# Editing a minibinder against an AlpA family phage regulatory protein

The surface this binder covers combines one face of a helix, a neighbouring loop and short stretches of strand, with charged side chains set among hydrophobic ones. It belongs to an AlpA family phage regulatory protein from Polymorphobacter glacialis, possibly a single domain of it.

Target sequence: MNTAFDEGPRIYRAGQLYNVVGLKRNAIEQRMQQNDFPKPIILGPRSKGWLVHEVHSWLLERKAQRDATGQGHNPCPRPKARAG

Starting binder, 94 residues: SARLAELAKDPDAQKAINVFSVLMMMDGEPEGPDDIARRAQLLAELEALAAKNPKAVEAIGELMKQIPPGYNGIAFREIKRIHRRMRRFWRRAQ

Modelled complex:
């Protein structure tokens, strides 16, 4: 039995995503180019978006950074490797 | 995929993966003139990476496998053209 859309994997579409993370499209694009934001998935011809749990994990990482430094702002890109 | 994760260890392949993902984020969204120019810029960057390093070509190919049949966005069509062109390029360079 197929799960209903509400009961299956949850995704954010681009319009929802911007409001959920509080970032405009260009900021998200920059983060993706720096490997510092979840990548979208394509589910079908008209169905693409971001997995909710990946976006949530990304937000929790930002919260953890805020809590460790007292400020969870968006620093200069440092994805997986530090720039020397 | 396991192959894609291995390819991502290469910096040019990782950059190609990132650029591919931004192109797919944009694809099918409303576009103004700045968006059209941005797509062209990102496509040019993707082709430059593919021309520089065959691992970037292979990464693009792995990512294309994740796109369902019937998807026909403008950026994806251009990505397929880049991939075919660069596969031929590297085959001749052997």
């Amino acid at each position: 039995m197929n799960t209903a859309f509400d009961e299956g994997p949850r995704i954010y579409r681009a319009g929802q995503l911007y409001n959920v993370v509080g970032l405009k499209r260009n900021a998200i694009e920059q983060r993706m180019q720096q490997n510092d934001f979840p990548k979208p998935i394509i589910l079908g011809p008209r169905s693409k978006g971001w997995l909710v749990h990946e976006v949530h994990s990304w937000l929790l990482e930002r919260k953890a950074q805020r809590d460790a430094t007292g400020q969870g702002h968006n620093p200069c890109p440092r994805p997986k490797a530090r720039a020397g | 995929s396991a192959r894609l994760a291995e390819l991502a260890k290469d910096p040019d392949a990782q950059k190609a993966i990132n650029v591919f993902s931004v192109l797919m984020m944009m694809d099918g969204e409303p576009e103004g003139p700045d968006d059209i120019a941005r797509r062209a810029q990102l496509l040019a960057e993707l082709e430059a990476l593919a021309a520089k390093n065959p691992k970037a070509v292979e990464a693009i190919g792995e990512l294309m496998k994740q796109i369902p049949p019937g998807y026909n966005g403008i950026a994806f069509r251009e990505i397929k053209r880049i991939h075919r062109r660069m596969r031929r390029f590297w085959r001749r360079a052997q």

The binder meets this surface mainly through its second helix and the loop after it, with further contacts from its third helix and a later loop. All structures and outcomes here come from a prediction model, and real binding may differ. Each mutant is made from, and compared with, the best design so far, called the parent sequence. Edits always refer to binder residues.

1. M26R replaces a methionine in the second helix that packs against the target's E29. The predicted effect is positive, and the edit enters the parent sequence. The arginine forms a salt bridge with that glutamate, although it also sits near the target's R25, another positive charge. Pairing with the acid probably gains more than this repulsion costs.

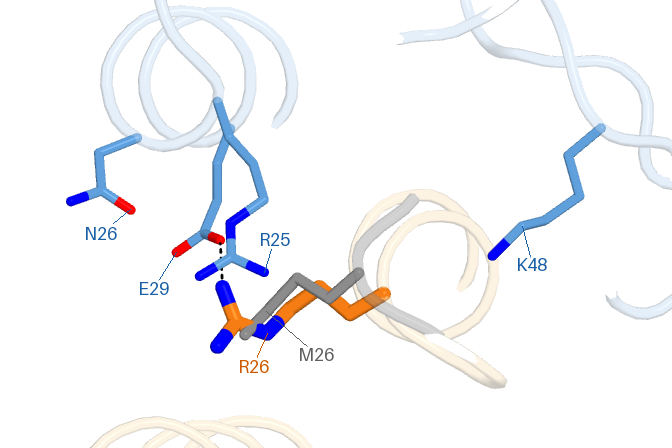
M26R beside target residues R25, N26, E29 and K48, with the old side chain in gray, the new one in orange and the target's residues in blue. Each close-up shows one of several predicted models, with close polar atoms joined by dashes; the text follows the consensus of the predictions, so the two can differ.

2. I17A shortens an isoleucine that rests against the target's K39, while R26K swaps the arginine paired with the target's E29 for lysine. Predicted binding is about the same, so neither edit is kept. The alanine has no stable contact, and the lysine reproduces both the salt bridge and the proximity to the target's R25. Unless the edits offset each other, I17 contributes little and either positive residue serves at position 26.

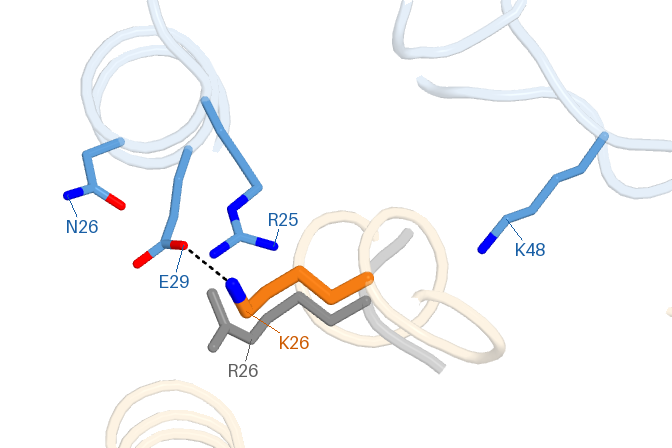
R26K with the target's R25, N26, E29 and K48.

3. S21W puts a large aromatic ring in place of a small serine that touches the target's K39. This mutant outperforms the parent sequence in silico and takes its place. The tryptophan packs against both K39 and P40 in the target's loop, while the binder's I17 loses touch with K39 and its R38 gives up a hydrogen bond to the target's Q33. A broad ring suits the hydrocarbon parts of lysine and proline, and the extra buried surface likely outweighs those losses.

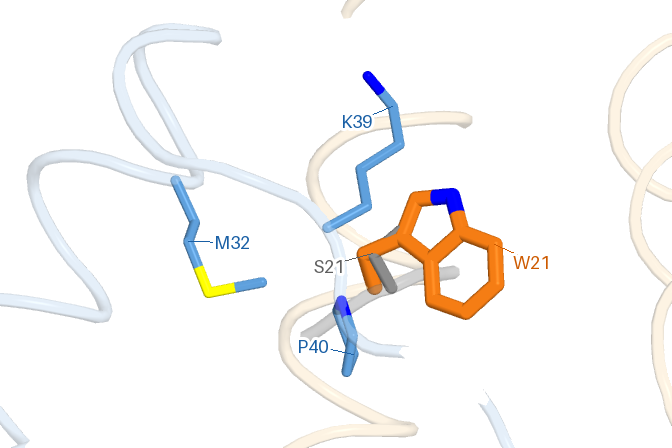
S21W with the target's M32, K39 and P40.

4. N18R and V22I both lie in the second helix. The asparagine packs against the target's Q33 and N35 and hydrogen bonds to the Q33 backbone, and the valine lies on the target's E29 and M32. The pair is predicted to bind better, and both edits are carried forward. The arginine keeps the asparagine's contacts, while the isoleucine extends its packing to Q33. New hydrogen bonds also join the binder's R26 to the target's N26, and the binder's P30 backbone to the target's R25. A closer fit along the target's helix is plausible, but this mutant cannot divide the credit between the edits.

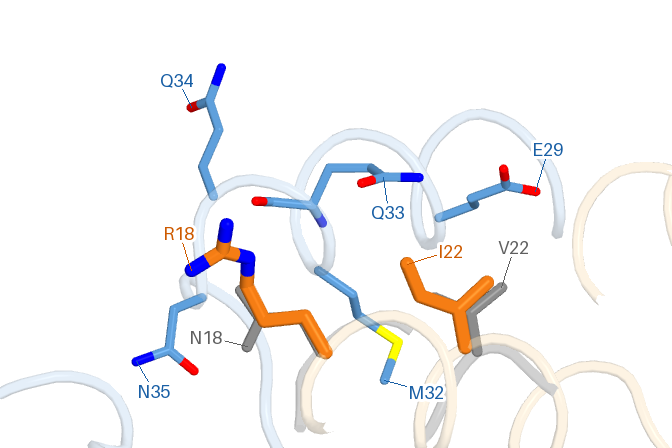
N18R and V22I with the target's E29, M32, Q33, Q34 and N35.

5. P68R changes a proline in the later loop that sits against the target's I42. In silico it underperforms, and the proline stays. The arginine still reaches I42 and adds the target's L43, while the binder's E29 gains a salt bridge to the target's R25, so the contacts do not explain the decline. Proline's rigidity may help hold this loop in shape.

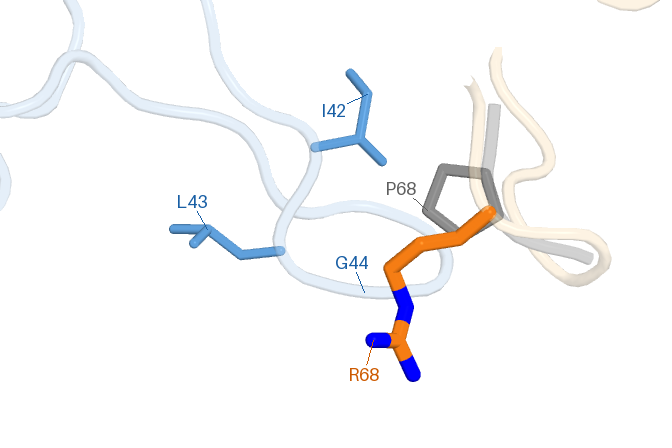
P68R with the target's I42, L43 and G44.

6. M25R and R26Y alter neighbouring positions. The methionine nestles among the target's R25, I28, E29, M32 and W50, with its backbone hydrogen bonded to the target's K48. The arginine bridges to the target's E29 and also contacts its R25 and N26. The predicted effect is strongly negative, and both edits are dropped. The model finds no reliable placement for the binder, so there are no new contacts to read. Putting a charge into a largely hydrophobic pocket could be responsible, as could removing the salt bridge next door.

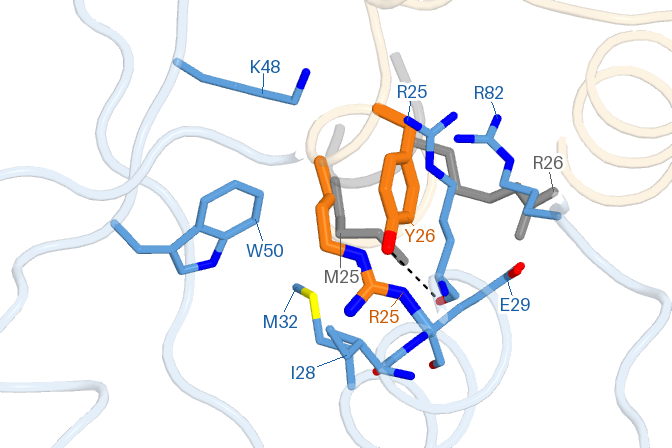
M25R and R26Y with the target's R25, I28, E29, M32, K48, W50 and R82.

7. D35E lengthens an aspartate in the third helix that forms a salt bridge with the target's R25. The predicted effect is neutral, and the parent sequence stands. The glutamate only grazes R25, and the binder's P30 loses its backbone bond to that residue, but the binder's E29 now pairs with it. One acid seems able to cover for another here.

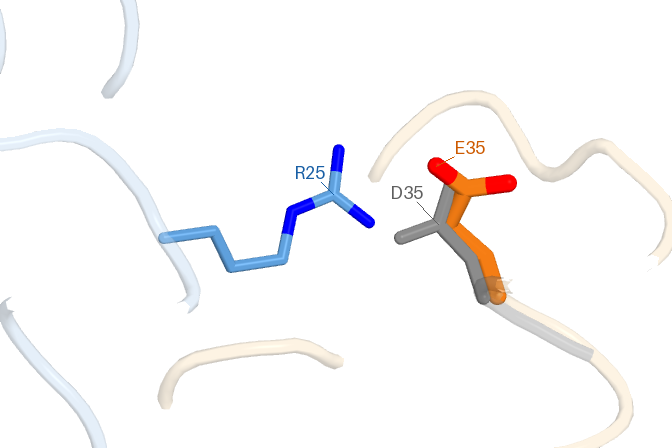
D35E with the target's R25.

8. M24E introduces an acid where a methionine leans on the target's I42. The mutant runs about level with the parent sequence in silico and is not adopted. Packing on I42 disappears, the backbone at this position hydrogen bonds to the target's K48, and the binder's E29 settles against the target's R25. The methionine's contact appears to be minor, or easily compensated.

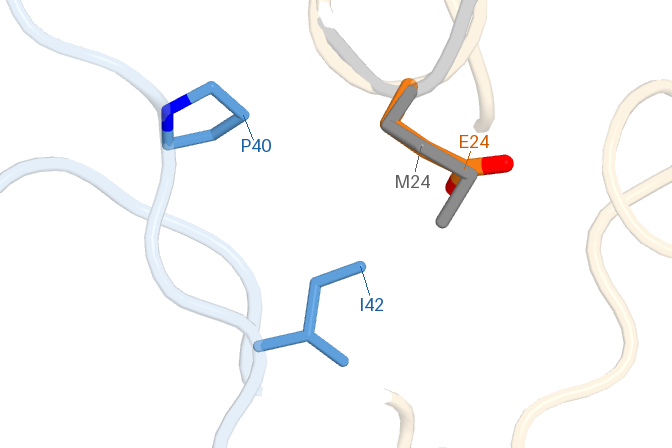
M24E with the target's P40 and I42.

9. M25W enlarges the methionine in the pocket by the target's I28, M32 and W50, and P30Y replaces the loop proline whose backbone bonds to the target's R25. Together they are predicted to bind much worse, and neither is retained. The tryptophan still occupies the pocket, reaching the target's Y18 but losing its E29, and the tyrosine only brushes R25. The binder's M24 also lets go of the target's I42, and its R26 no longer bonds to the target's N26. A bulky ring may be pushing the helix out of position, though the loop edit could share the blame.

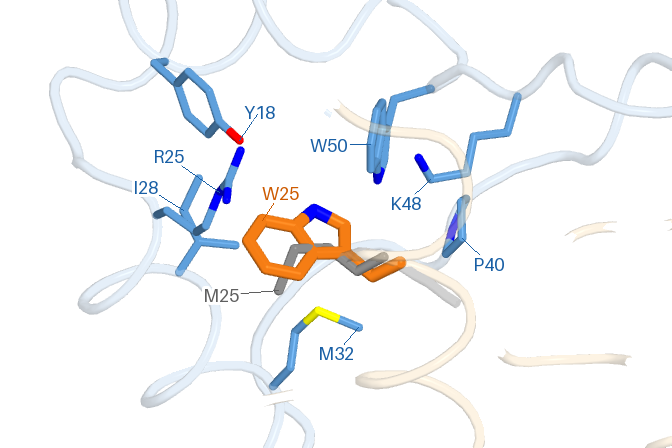
M25W with the target's Y18, R25, I28, M32, P40, K48 and W50.

10. I22Q places a polar amide where isoleucine packs against the target's E29, M32 and Q33. The predicted effect is negative, so isoleucine remains. The glutamine touches the same residues and even adds a hydrogen bond to the target's E29. That bond may not repay the cost of taking an amide out of water and losing a hydrophobic partner for M32.

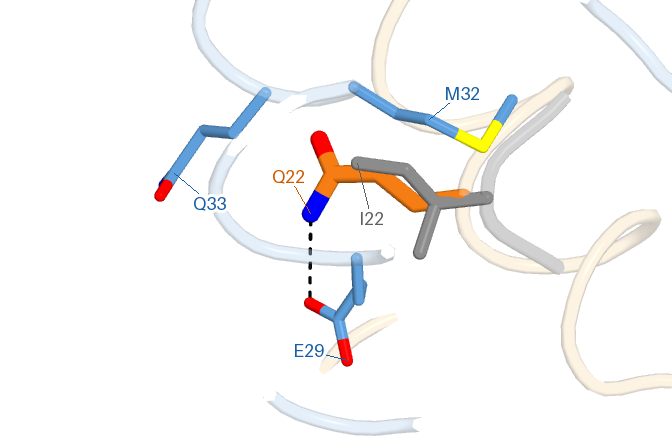
I22Q with the target's E29, M32 and Q33.

11. M25L exchanges the methionine among the target's R25, I28, E29, M32 and W50 for a hydrophobic residue of similar size. It underperforms by a wide margin in silico and is discarded. Leucine keeps the same neighbours and the backbone bond to the target's K48, yet the binder's R26 and P30 lose their hydrogen bonds to the target's N26 and R25. With no second edit involved, this shows that the position is highly sensitive in the model. The pocket probably needs methionine's slender, flexible shape, which a branched side chain cannot copy.

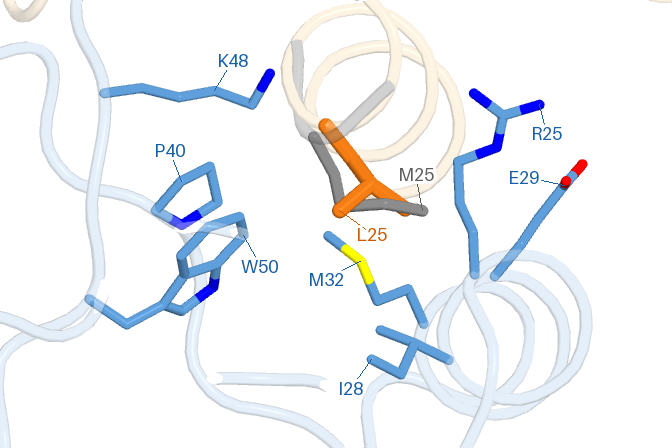
M25L with the target's R25, I28, E29, M32, P40, K48 and W50.

12. W21Y puts a smaller aromatic ring in place of the tryptophan lying on the target's K39 and P40. This mutant is predicted to bind worse, and tryptophan is retained. Tyrosine touches both residues, but the binder's M25 loses the target's I28, and the hydrogen bonds from the binder's R26 and P30 disappear. Some contacts form elsewhere, from the binder's M24 backbone to the target's K48 and from its P68 to the target's G44. The smaller ring may seat the helix a little differently, to the cost of the pocket.

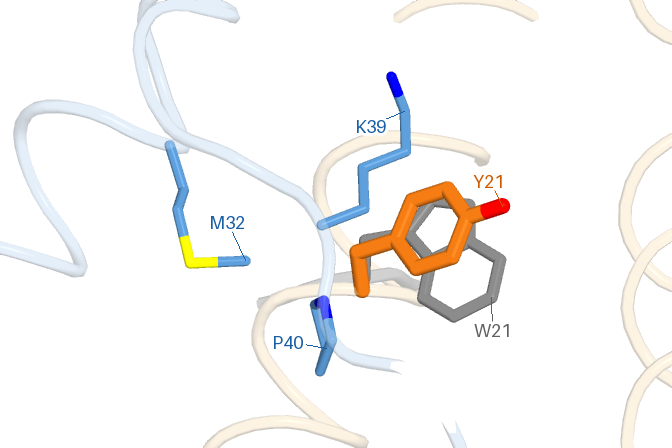
W21Y with the target's M32, K39 and P40.

13. R18S shortens the arginine that contacts the target's Q33 and N35, and M24E again replaces the methionine on the target's I42. The predicted effect is sharply negative, leaving the parent sequence unchanged. The serine hydrogen bonds to the backbone of the target's M32 but gives up Q33 and N35, and the bonds from the binder's R26 and P30 are lost too. The glutamate touches I42 and bonds through its backbone to the target's K48. Since M24E alone was neutral, R18S is the likelier cause, presumably because serine is too short to cover the end of the target's helix.

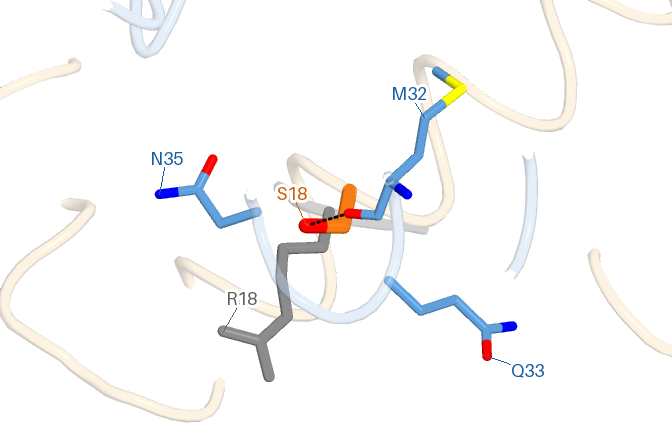
R18S with the target's M32, Q33 and N35.

14. I22V restores the starting valine in place of the isoleucine on the target's E29, M32 and Q33. The reversion underperforms in silico and is set aside. Valine has the same neighbours, and the binder's K15 gains a hydrogen bond to Q33, but the bonds from the binder's R26 and P30 vanish. Isoleucine's extra carbon likely fills the space better. This supports a role for V22I in the gain of mutant 4, without establishing how much N18R added.

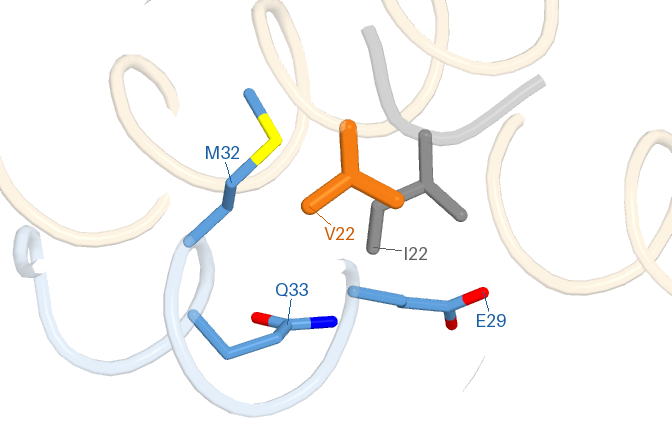
I22V with the target's E29, M32 and Q33.

15. P30E and P54E replace two prolines, the first bonded through its backbone to the target's R25 and the second, in the fourth helix, making no lasting contact with the target. The predicted effect is negligible, and neither edit goes forward. The glutamate at position 30 keeps the backbone bond, and the one at position 54 still has no stable partner. This fits an interaction at position 30 that does not require proline's ring.

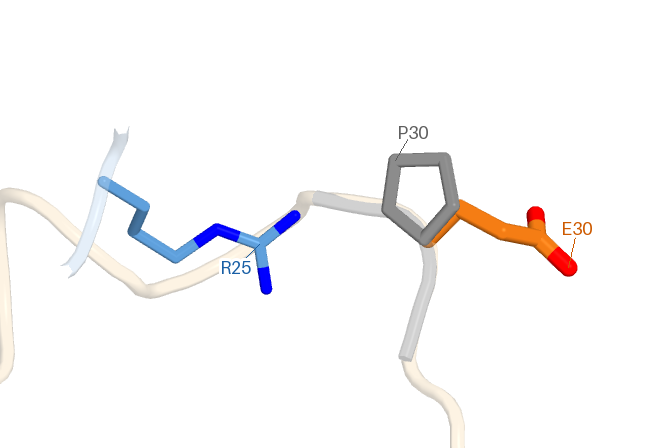
P30E with the target's R25.

16. E29R reverses the charge of the binder's loop glutamate, which forms a salt bridge with the target's K48. The mutant is predicted to bind far worse, so the glutamate stays. No dependable arrangement of the complex emerges. The likely reason is electrostatic: the edit removes the partner of K48 and brings a positive charge to a patch that also holds the target's R25.

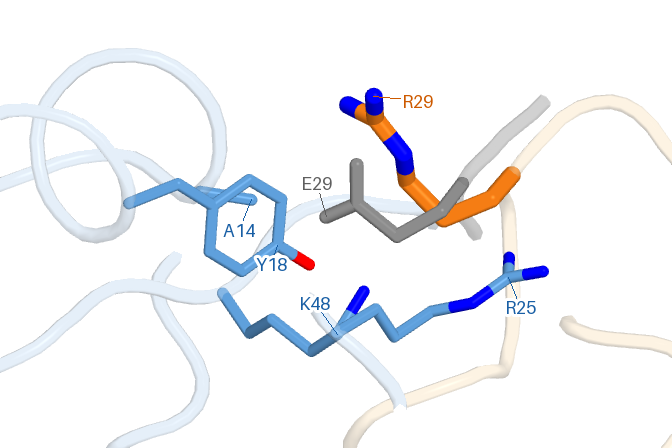
E29R with the target's A14, Y18, R25 and K48.

17. W21S returns the tryptophan on the target's K39 and P40 to the starting serine. It underperforms heavily in silico and is rejected. The serine touches K39 but no longer reaches P40. Alongside the tyrosine result, this suggests that the site rewards a large, flat side chain, with tryptophan the most favorable of those tried.

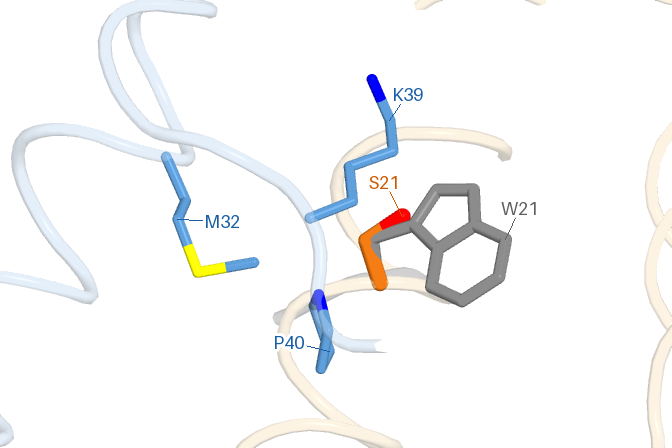
W21S with the target's M32, K39 and P40.

The best design overall is mutant 4, which carries N18R, S21W, V22I and M26R. It is predicted to bind far better than the starting binder, and its interface is modelled with confidence.

Final sequence: SARLAELAKDPDAQKAIRVFWILMMRDGEPEGPDDIARRAQLLAELEALAAKNPKAVEAIGELMKQIPPGYNGIAFREIKRIHRRMRRFWRRAQ

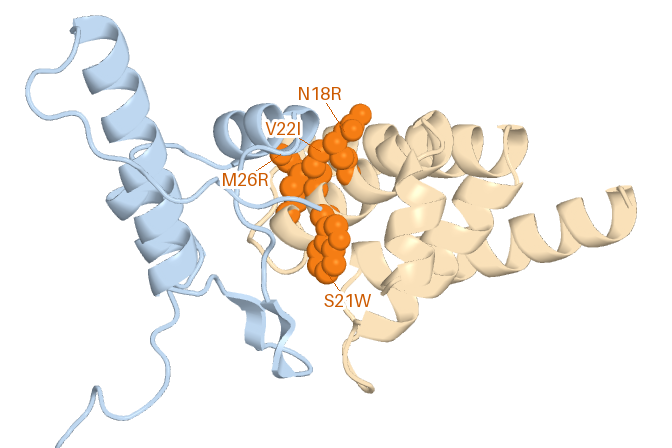
The whole final complex, with the target in pale blue, the binder in pale orange and the side chains that differ from the start as orange spheres.

For this target, the predictions favor an interface built on the binder's second helix, with closely fitted hydrophobic side chains at its centre. They favor methionine at position 25, in the pocket by the target's I28, M32 and W50, tryptophan at 21 over the target's K39 and P40, and isoleucine at 22 against the target's M32. At position 18, arginine covers the target's Q33 and N35, and serine appears too short.

Around that core, the predictions favor matching charges: arginine, or probably lysine, at position 26 facing the target's E29, and glutamate at 29 facing the target's K48. Proline is preferred to arginine at 68, while positions 17, 24, 30, 35 and 54 seem tolerant of the alanine or glutamate tried there. The changes to avoid are a smaller residue at 21, a smaller or polar one at 22, a positive charge at 29, and replacing the methionine at 25, where even leucine brings a large predicted loss.